# Reading a nanobody interface against the YgjP-like metallopeptidase domain

The target is a YgjP-like metallopeptidase domain-containing protein from Eubacteriales.

Target: MLRARAKRELPARVAAYAAAMGVTPAGVRITSARTRFGSCNARNSLCFSCYLMANAQPAIDYVIVHELAHIRHKNHSAAFWAEVAKVFPDYRTRRAMLFMPALEKETM

Starting nanobody, the binder, numbered straight along the chain: QVQLVESGGGLVQPGGSLRLSCAASGSIDGVTKRGWYRQAPGKQRELVAHIILDVIIKYADSVKGRFTISRDNAKNTVYLQMNSLKPEDTAVYYCNEAELYAENGKLVTDEDSVSWGQGTQVTVSS

Co-folded model of the target and the binder:
Amino acid sequence: MLRARAKRELPARVAAYAAAMGVTPAGVRITSARTRFGSCNARNSLCFSCYLMANAQPAIDYVIVHELAHIRHKNHSAAFWAEVAKVFPDYRTRRAMLFMPALEKETM
Amino acid sequence: QVQLVESGGGLVQPGGSLRLSCAASGSIDGVTKRGWYRQAPGKQRELVAHIILDVIIKYADSVKGRFTISRDNAKNTVYLQMNSLKPEDTAVYYCNEAELYAENGKLVTDEDSVSWGQGTQVTVSS
């Protein structure tokens, strides 16, 4: 369910936030990684873990915007966080909502 | 099947304000475009404003600076705040919803998903 949801929902959401932020990712892929929710490589290709979908929508959208901001800043400098804050001034709250599903029972 | 219900129309004097509401029922997950269109007598229906994910907002040139579209996701409701109303704003206002998907990294409207409300009359006179 999580992988199918990610493939169905994330590409359109990424496209929308990318347009709003004025950036263009080289691609979007879905993985089953448990070590992190998303990544942006040096060529601006984005990856998202399907386990991101277990989170509330505000947190999911924060991760999308986080990875898109890496198109402009390949670090976590003040300039990077300024890009994130332009979209979500409340990004700290959204980030705090994130959890990586464990072996425990899931309600999703 | 998404059902859309508009409310908030009415009669108002030039310079006045109205707030339209469009509540959606049966809405499903995914990215949608929610919008307002209007049709005056004898004219074609025209876009007034649309909103996607609270971050992509488009207005017709004729309403920029006077109208504001917004969304309350908890209530699945879209609003159109109309200020500084003019007689030429007189029309039936329709809300709509369409599903979007990504094709080659760009948003594309699923034309088969488009739903329309029944319309609400806005009259600006005298």

Everything here is computed, not measured: a model predicts the structures, and each verdict rests on how it rates the interface, not on a laboratory assay.

## V31->F + I52->Y + V55->I

V31, in the binder's first binding loop (CDR1), rests on the target's A12 and R13. In the second loop (CDR2), I52 only grazes A16 of the target, while V55 sits against its Y17 and A20. The mutant makes all three side chains larger. Is it something I'd regret ordering, binding-wise?

Result: Probably; predicted binding gets much worse, and the best design so far stays as it was. The model no longer settles on a docked arrangement, so there are no new contacts to read. Extra bulk at a closely packed surface may be the problem, but the three replacements can't be told apart.

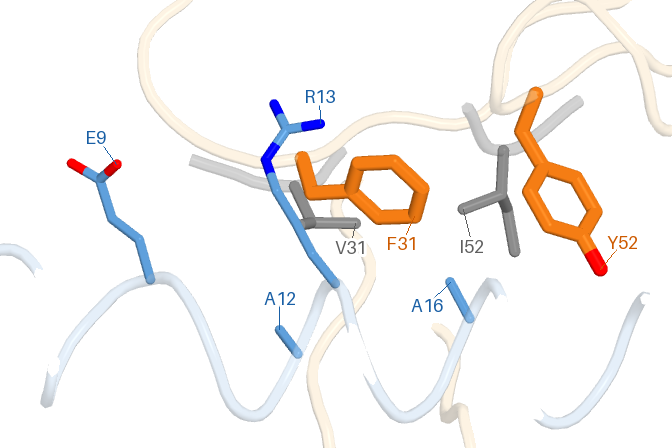
Close-up of V31->F and I52->Y near target residues E9, A12, R13 and A16, with the old side chains in gray, the new ones in orange and the target in blue. In every panel, a dashed line is a polar contact in that particular model; a bond that most other predictions lack is treated as absent in the text.

## V55->N + E103->R + G105->Y

V55 is the same CDR2 residue, touching Y17 and A20 of the target. The other two positions are in the third loop (CDR3): E103 has no lasting contact with the target, and G105 just brushes A15. Should I expect this mutant to boost binding?

Result: Yes, a boost is predicted, and all three replacements are carried forward. The side chain of N55 now hydrogen-bonds to the backbone of the target's V87, and Y105 covers P25, A26, G27 and V28. Nearby, the binder's I56 gains contact with Y17, and D29 no longer sits close to E9, a residue of like charge. R103 still touches nothing steadily. A plausible reason is that tyrosine's broad aromatic ring covers a nonpolar patch that glycine, with no side chain, cannot, though the gain belongs to the set.

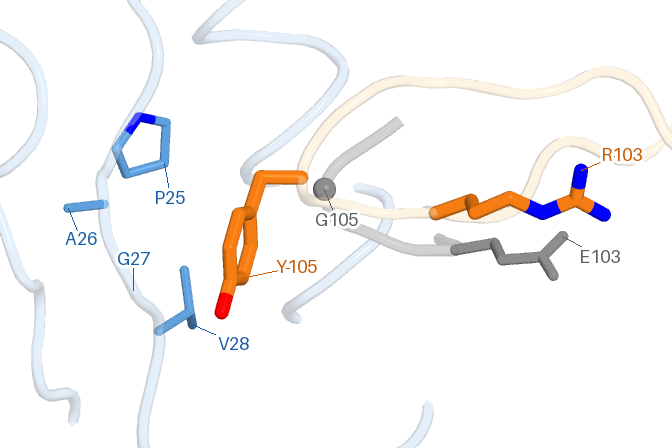
Close-up of G105->Y and E103->R, with target residues P25, A26, G27 and V28.

## I52->V + L53->F + L107->Y

In CDR2, I52 grazes A16 of the target and L53 lies on Y17. In CDR3, L107 nestles against A15 and A16. The mutant trims the first side chain and makes the other two aromatic. Does it weaken binding?

Result: Yes, by a wide margin in the prediction, so the best design so far is kept. No reliable docked structure comes out, and the new contacts are unknown. Tyrosine may be too large and too polar for the alanine surface that L107 covers, but this mutant alone can't show which replacement does the harm.

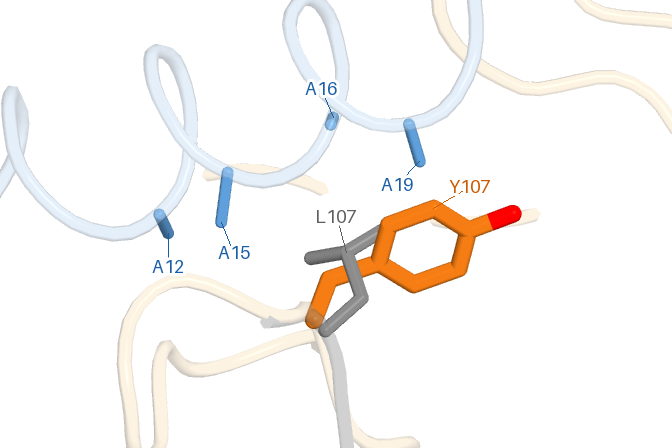
Close-up of L107->Y, with target residues A12, A15, A16 and A19.

## E99->R

E99 is in CDR3 and makes no steady contact with the target. The replacement swaps a negative side chain for a positive one. Is the E99->R variant an improvement over the running best for binding the target?

Result: Yes, a predicted improvement, and R99 is carried forward. It is the only change, so the credit is its own. Yet R99 has no steady contact with the target either, so the contacts don't explain the gain.

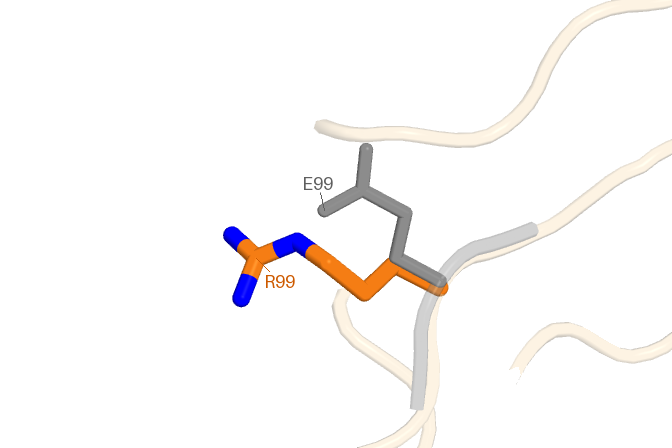
Close-up of E99->R, where no target residue is close enough to be drawn.

## L107->S

L107, in CDR3, packs its greasy side chain against A15 and A16 of the target. Serine is smaller and polar. If you can, please tell me: with this mutant, does the binder become less sticky toward the target?

Result: Yes, much less sticky by prediction, and L107 stays. S107 only skims A15, and the whole binder shifts in its modelled position. The likely reason is lost nonpolar contact: serine offers the alanines little to replace leucine's bulk.

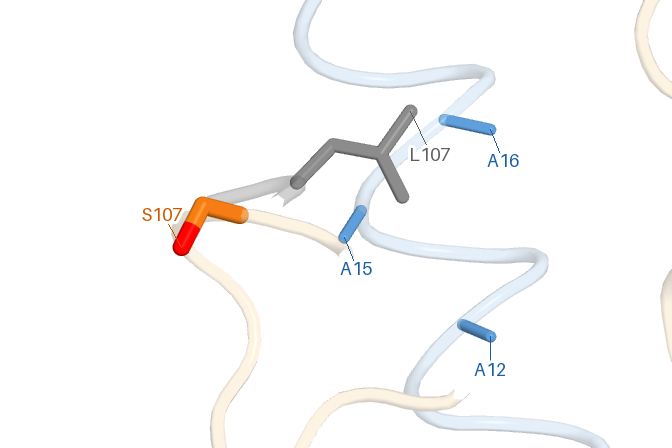
Close-up of L107->S, with target residues A12, A15 and A16.

## A102->M

A102 is a small CDR3 residue resting on the target's P11. Methionine is also nonpolar, but much longer. Is this replacement something I'd regret ordering, binding-wise?

Result: Probably; binding is predicted to get much worse, and A102 is kept. M102 itself gains a contact, touching A15 as well as P11. The cost shows up elsewhere: Y105 loses P25 and V28, though its side chain picks up a hydrogen bond to the backbone of A26. The longer side chain probably disturbs how CDR3 sits, so a local gain doesn't pay for itself.

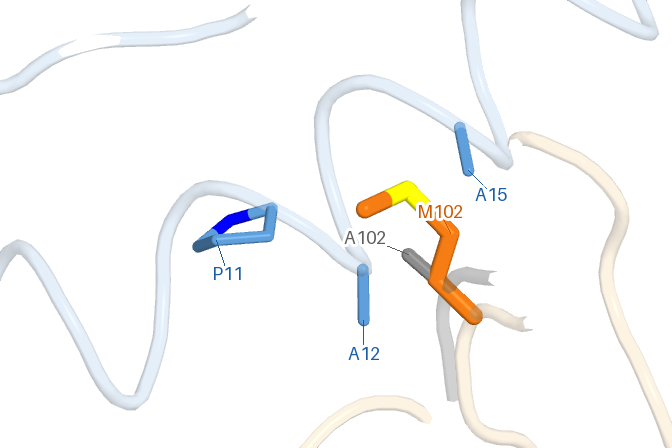
Close-up of A102->M, with target residues P11, A12 and A15.

## Y101->L + A102->R + Y105->F

All three positions are in CDR3. Y101 grazes A12 of the target, A102 rests on P11, and Y105 covers P25, A26, G27 and V28. Should I expect the mutant to boost binding?

Result: No, expect a steep decline in predicted binding; nothing is carried forward. The model finds no dependable docked arrangement. A long, charged arginine looks ill-suited to the spot where small A102 meets P11, but the other two replacements could share the blame.

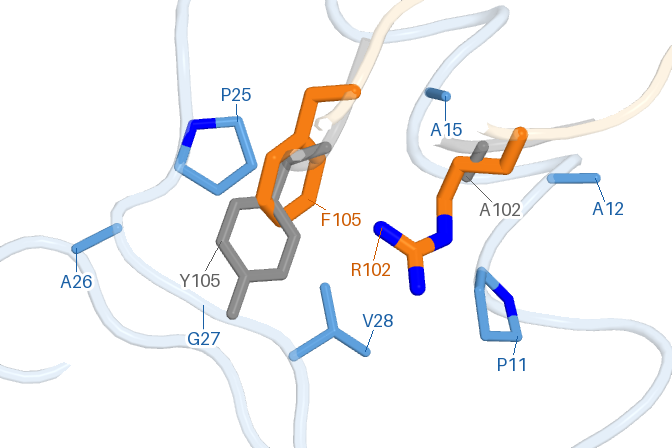
Close-up of Y105->F and A102->R, with target residues P11, A12, A15, P25, A26, G27 and V28.

## V31->T + A102->D + Y105->K

V31 in CDR1 lies on A12 and R13 of the target. In CDR3, A102 touches P11 and Y105 spans P25 to V28. The mutant brings in one polar and two charged side chains. Does it weaken binding?

Result: Yes, severely in the prediction, and the best design so far is unchanged. Its docked structure can't be trusted, so the new contacts stay unread. Placing charge where the binder had met mostly nonpolar residues is a likely cause, though the three effects can't be separated.

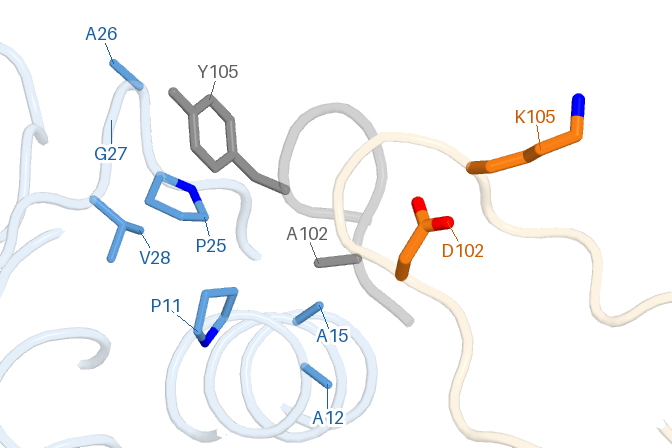
Close-up of Y105->K and A102->D, laid onto the earlier design's pose, with target residues P11, A12, A15, P25, A26, G27 and V28.

## L53->R + I56->L + Y101->P

In CDR2, L53 touches R13 and Y17 of the target, and I56 touches A16, Y17 and A20. In CDR3, Y101 grazes A12. Is this variant an improvement over the running best for binding the target?

Result: No, it's a large step backward by prediction, and all three original residues stay. Again the model can't place the binder with confidence. R53 would bring positive charge toward the target's R13, also positive, which may repel it; the other two replacements may matter too.

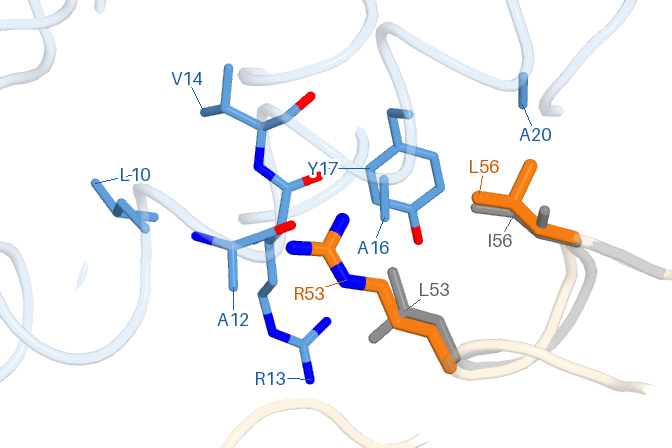
Close-up of I56->L and L53->R, laid onto the earlier design's pose, with target residues L10, A12, R13, V14, A16, Y17 and A20.

## Y105->S

Y105, in CDR3, covers P25, A26, G27 and V28 of the target. Serine keeps a hydroxyl group but loses the ring. If you can, please tell me: with this mutant, does the binder become less sticky toward the target?

Result: Yes, less sticky in the prediction, and Y105 stays. S105 touches only P25, where its side chain also hydrogen-bonds to the backbone. That bond probably doesn't make up for the lost aromatic surface.

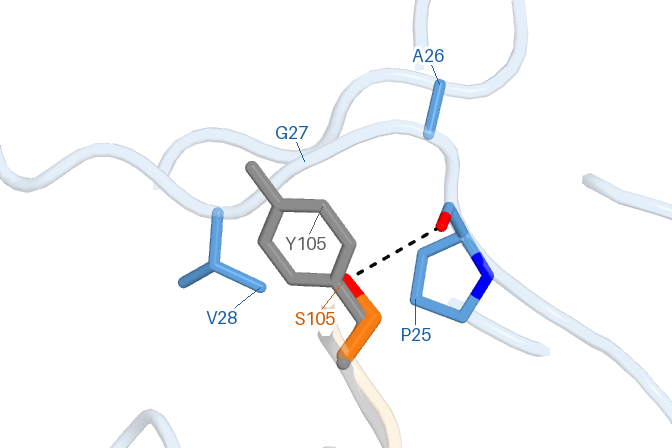
Close-up of Y105->S, with target residues P25, A26, G27 and V28.

## Y105->F + K106->R + L107->I

These are three neighbors in CDR3. Y105 covers P25 to V28 of the target, K106 brushes A15 and T24, and L107 sits on A15 and A16. Each replacement is close in character to the original. Is the mutant something I'd regret ordering, binding-wise?

Result: Not really; predicted binding is about unchanged, and the best design so far is kept. F105 holds all four of tyrosine's contacts, I107 adds A12 to the two alanines, and R106 still brushes A15 but not T24. This suggests that the ring at 105 matters more than its hydroxyl, though small opposing effects could be hidden in the set.

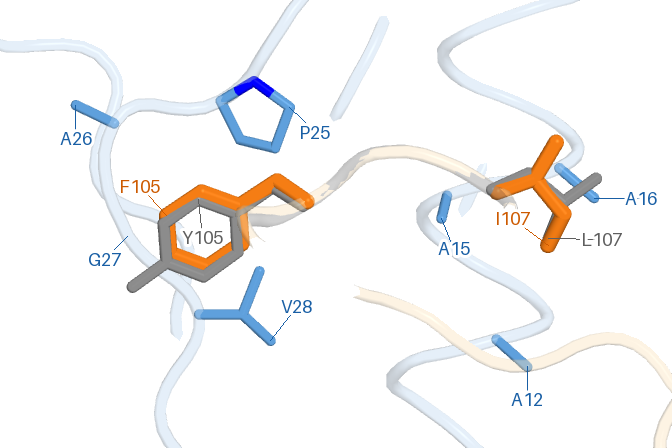
Close-up of Y105->F and L107->I, with target residues A12, A15, A16, P25, A26, G27 and V28.

## L53->F + L107->S + T109->V

L53 in CDR2 touches R13 and Y17 of the target. In CDR3, L107 packs against A15 and A16, while T109 has no steady contact. Should I expect this mutant to boost binding?

Result: Yes, a boost is predicted, and all three replacements are carried forward. F53 reaches A16 as well as R13 and Y17. S107 keeps A15, and K106 now rests on T24, while I56 gives up A16. V109 still touches nothing steadily. The wider aromatic surface of F53 may help, but L107->S alone fared far worse earlier, so its effect seems to depend on its companions.

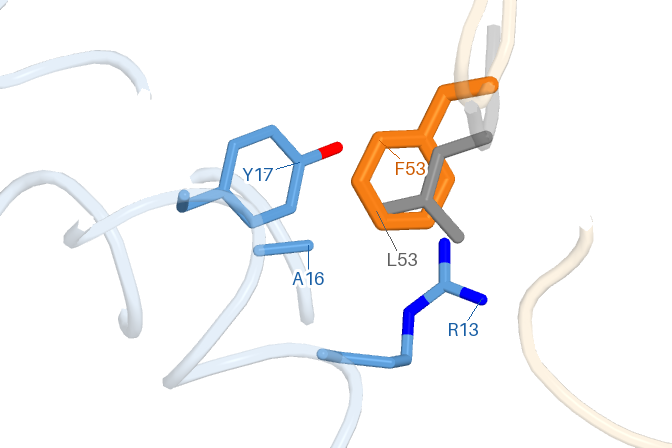
Close-up of L53->F, with target residues R13, A16 and Y17.

## S107->F

S107, in CDR3, now sits against the target's A15. Phenylalanine is far larger and nonpolar. Does this replacement weaken binding?

Result: Yes, greatly by prediction, and S107 stays. F107 touches A15 and A19, and I56 regains A16. But N55 loses its hydrogen bond to the backbone of V87, and K106 leaves T24. The large ring probably pushes neighboring contacts out of place.

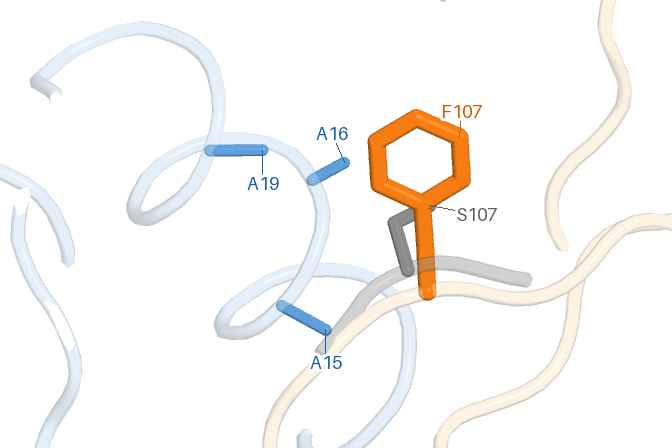
Close-up of S107->F, with target residues A15, A16 and A19.

## F53->V + Y101->V + Y105->L

F53 in CDR2 covers R13, A16 and Y17 of the target. In CDR3, Y101 grazes A12 and Y105 lies over P25 to V28. The mutant turns three aromatic residues into smaller, nonpolar ones. Is it an improvement over the running best for binding the target?

Result: No, it's a large step backward in the prediction, and the aromatics stay. V53 touches Y17 and V87, V101 loses its light contact, and L105 reaches A15, P25, G27 and V28 but not A26. The N55 hydrogen bond and the K106 contact with T24 also vanish. Lost aromatic surface is a likely cause, shared among the three.

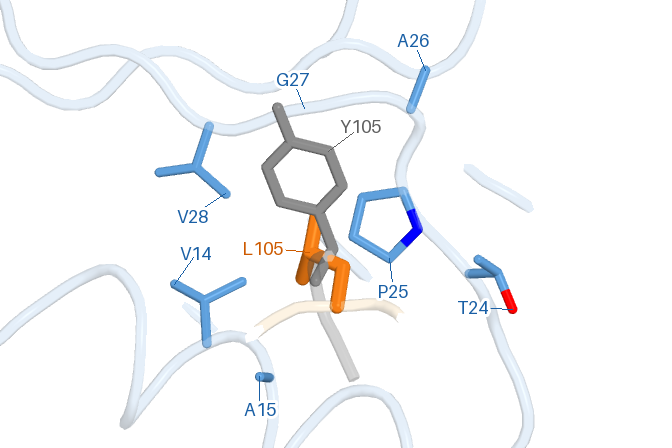
Close-up of Y105->L, with target residues V14, A15, T24, P25, A26, G27 and V28.

## S107->T

S107 sits against A15 of the target. Threonine keeps the hydroxyl and adds only a methyl group. If you can, please tell me: with this mutant, does the binder become less sticky toward the target?

Result: Yes, much less sticky by prediction, and S107 is kept. T107 actually touches more, reaching A16 as well as A15, while K106 loses T24. The contacts alone hardly account for so large a drop.

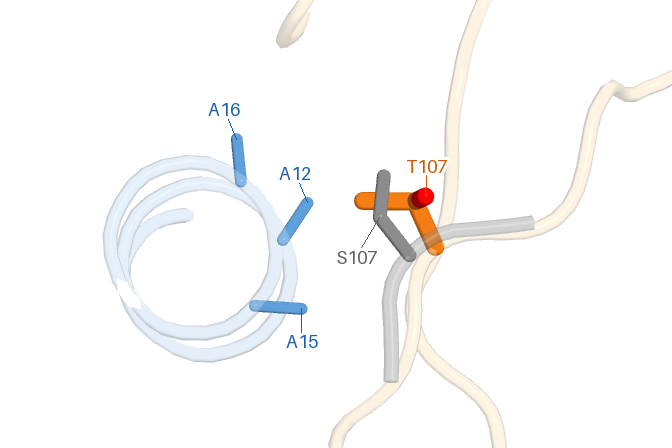
Close-up of S107->T, with target residues A12, A15 and A16.

## Y105->G

Y105 covers P25, A26, G27 and V28 of the target. Glycine removes the side chain altogether. Is this replacement something I'd regret ordering, binding-wise?

Result: Probably; predicted binding gets worse, and Y105 stays. G105 only skims A15, T24 and P25. The simplest reading is that the ring's contact surface is gone and nothing fills its place.

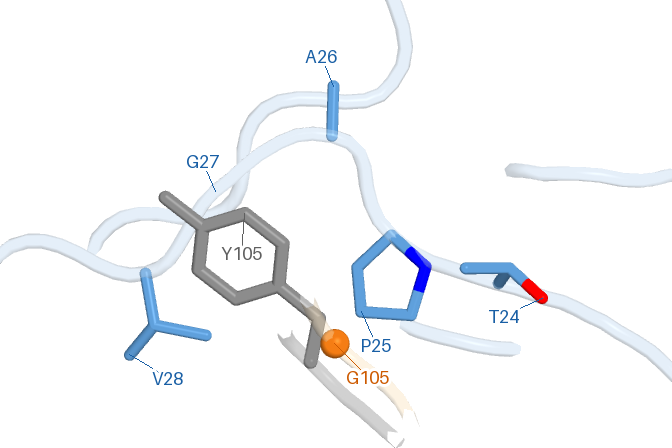
Close-up of Y105->G, with target residues T24, P25, A26, G27 and V28.

## I52->V

I52, in CDR2, grazes A16 of the target. Valine is slightly smaller and just as nonpolar. Should I expect this replacement to boost binding?

Result: No, expect no real change in predicted binding; I52 is kept. V52 grazes A16 just as lightly, which fits so mild a swap at the edge of the interface.

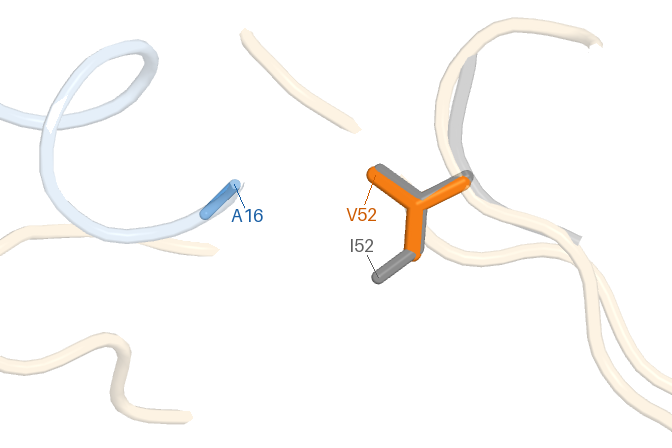
Close-up of I52->V, with target residue A16.

## The best design overall

The best design overall is the L53->F + L107->S + T109->V mutant, which also carries V55->N, E99->R, E103->R and G105->Y. It is predicted to bind far better than the starting nanobody, with a confidently modelled interface.

Final nanobody: QVQLVESGGGLVQPGGSLRLSCAASGSIDGVTKRGWYRQAPGKQRELVAHIIFDNIIKYADSVKGRFTISRDNAKNTVYLQMNSLKPEDTAVYYCNEARLYARNYKSVVDEDSVSWGQGTQVTVSS

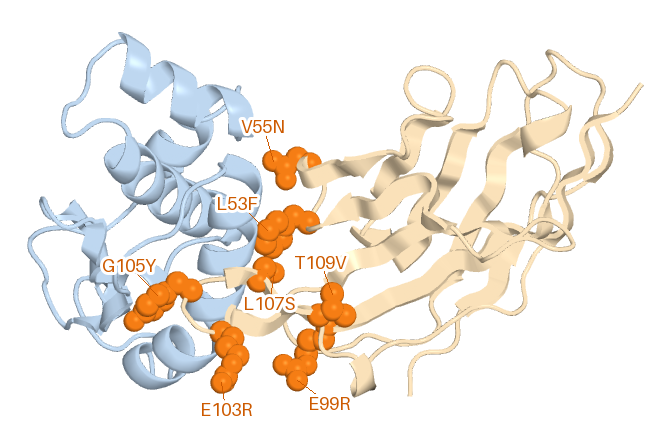
The whole final complex, with the target in pale blue, the binder in pale orange and the side chains that differ from the start as orange spheres.

## What this target wants from a binder

The predictions favor a mostly nonpolar binder surface, closely fitted to the target's small residues.

Position 105 gives the clearest lesson. It wants a flat aromatic side chain over P25 to V28: serine and glycine each do worse alone, while phenylalanine holds level in one set. Leucine and lysine appear only in sets that fail.

Position 102 wants to stay small beside P11. Methionine alone is costly, and both charged replacements sit in failing sets.

Position 107 depends on context. Leucine works in the earlier design and serine in the final one, where phenylalanine and even threonine are costly. It should be judged together with its neighbors.

At 53, phenylalanine is favored in the final design, over R13, A16 and Y17, but it also appears in a set that fails. Arginine there is best avoided, with some doubt. At 55, asparagine offers a hydrogen bond to the backbone of V87. V31 and I56 are best left as modest nonpolar residues, since their replacements were tried only in failing sets. Position 52 accepts isoleucine or valine.

Finally, arginine at 99 is predicted to help without touching the target, so contacts are a guide to this interface, not a full account of it.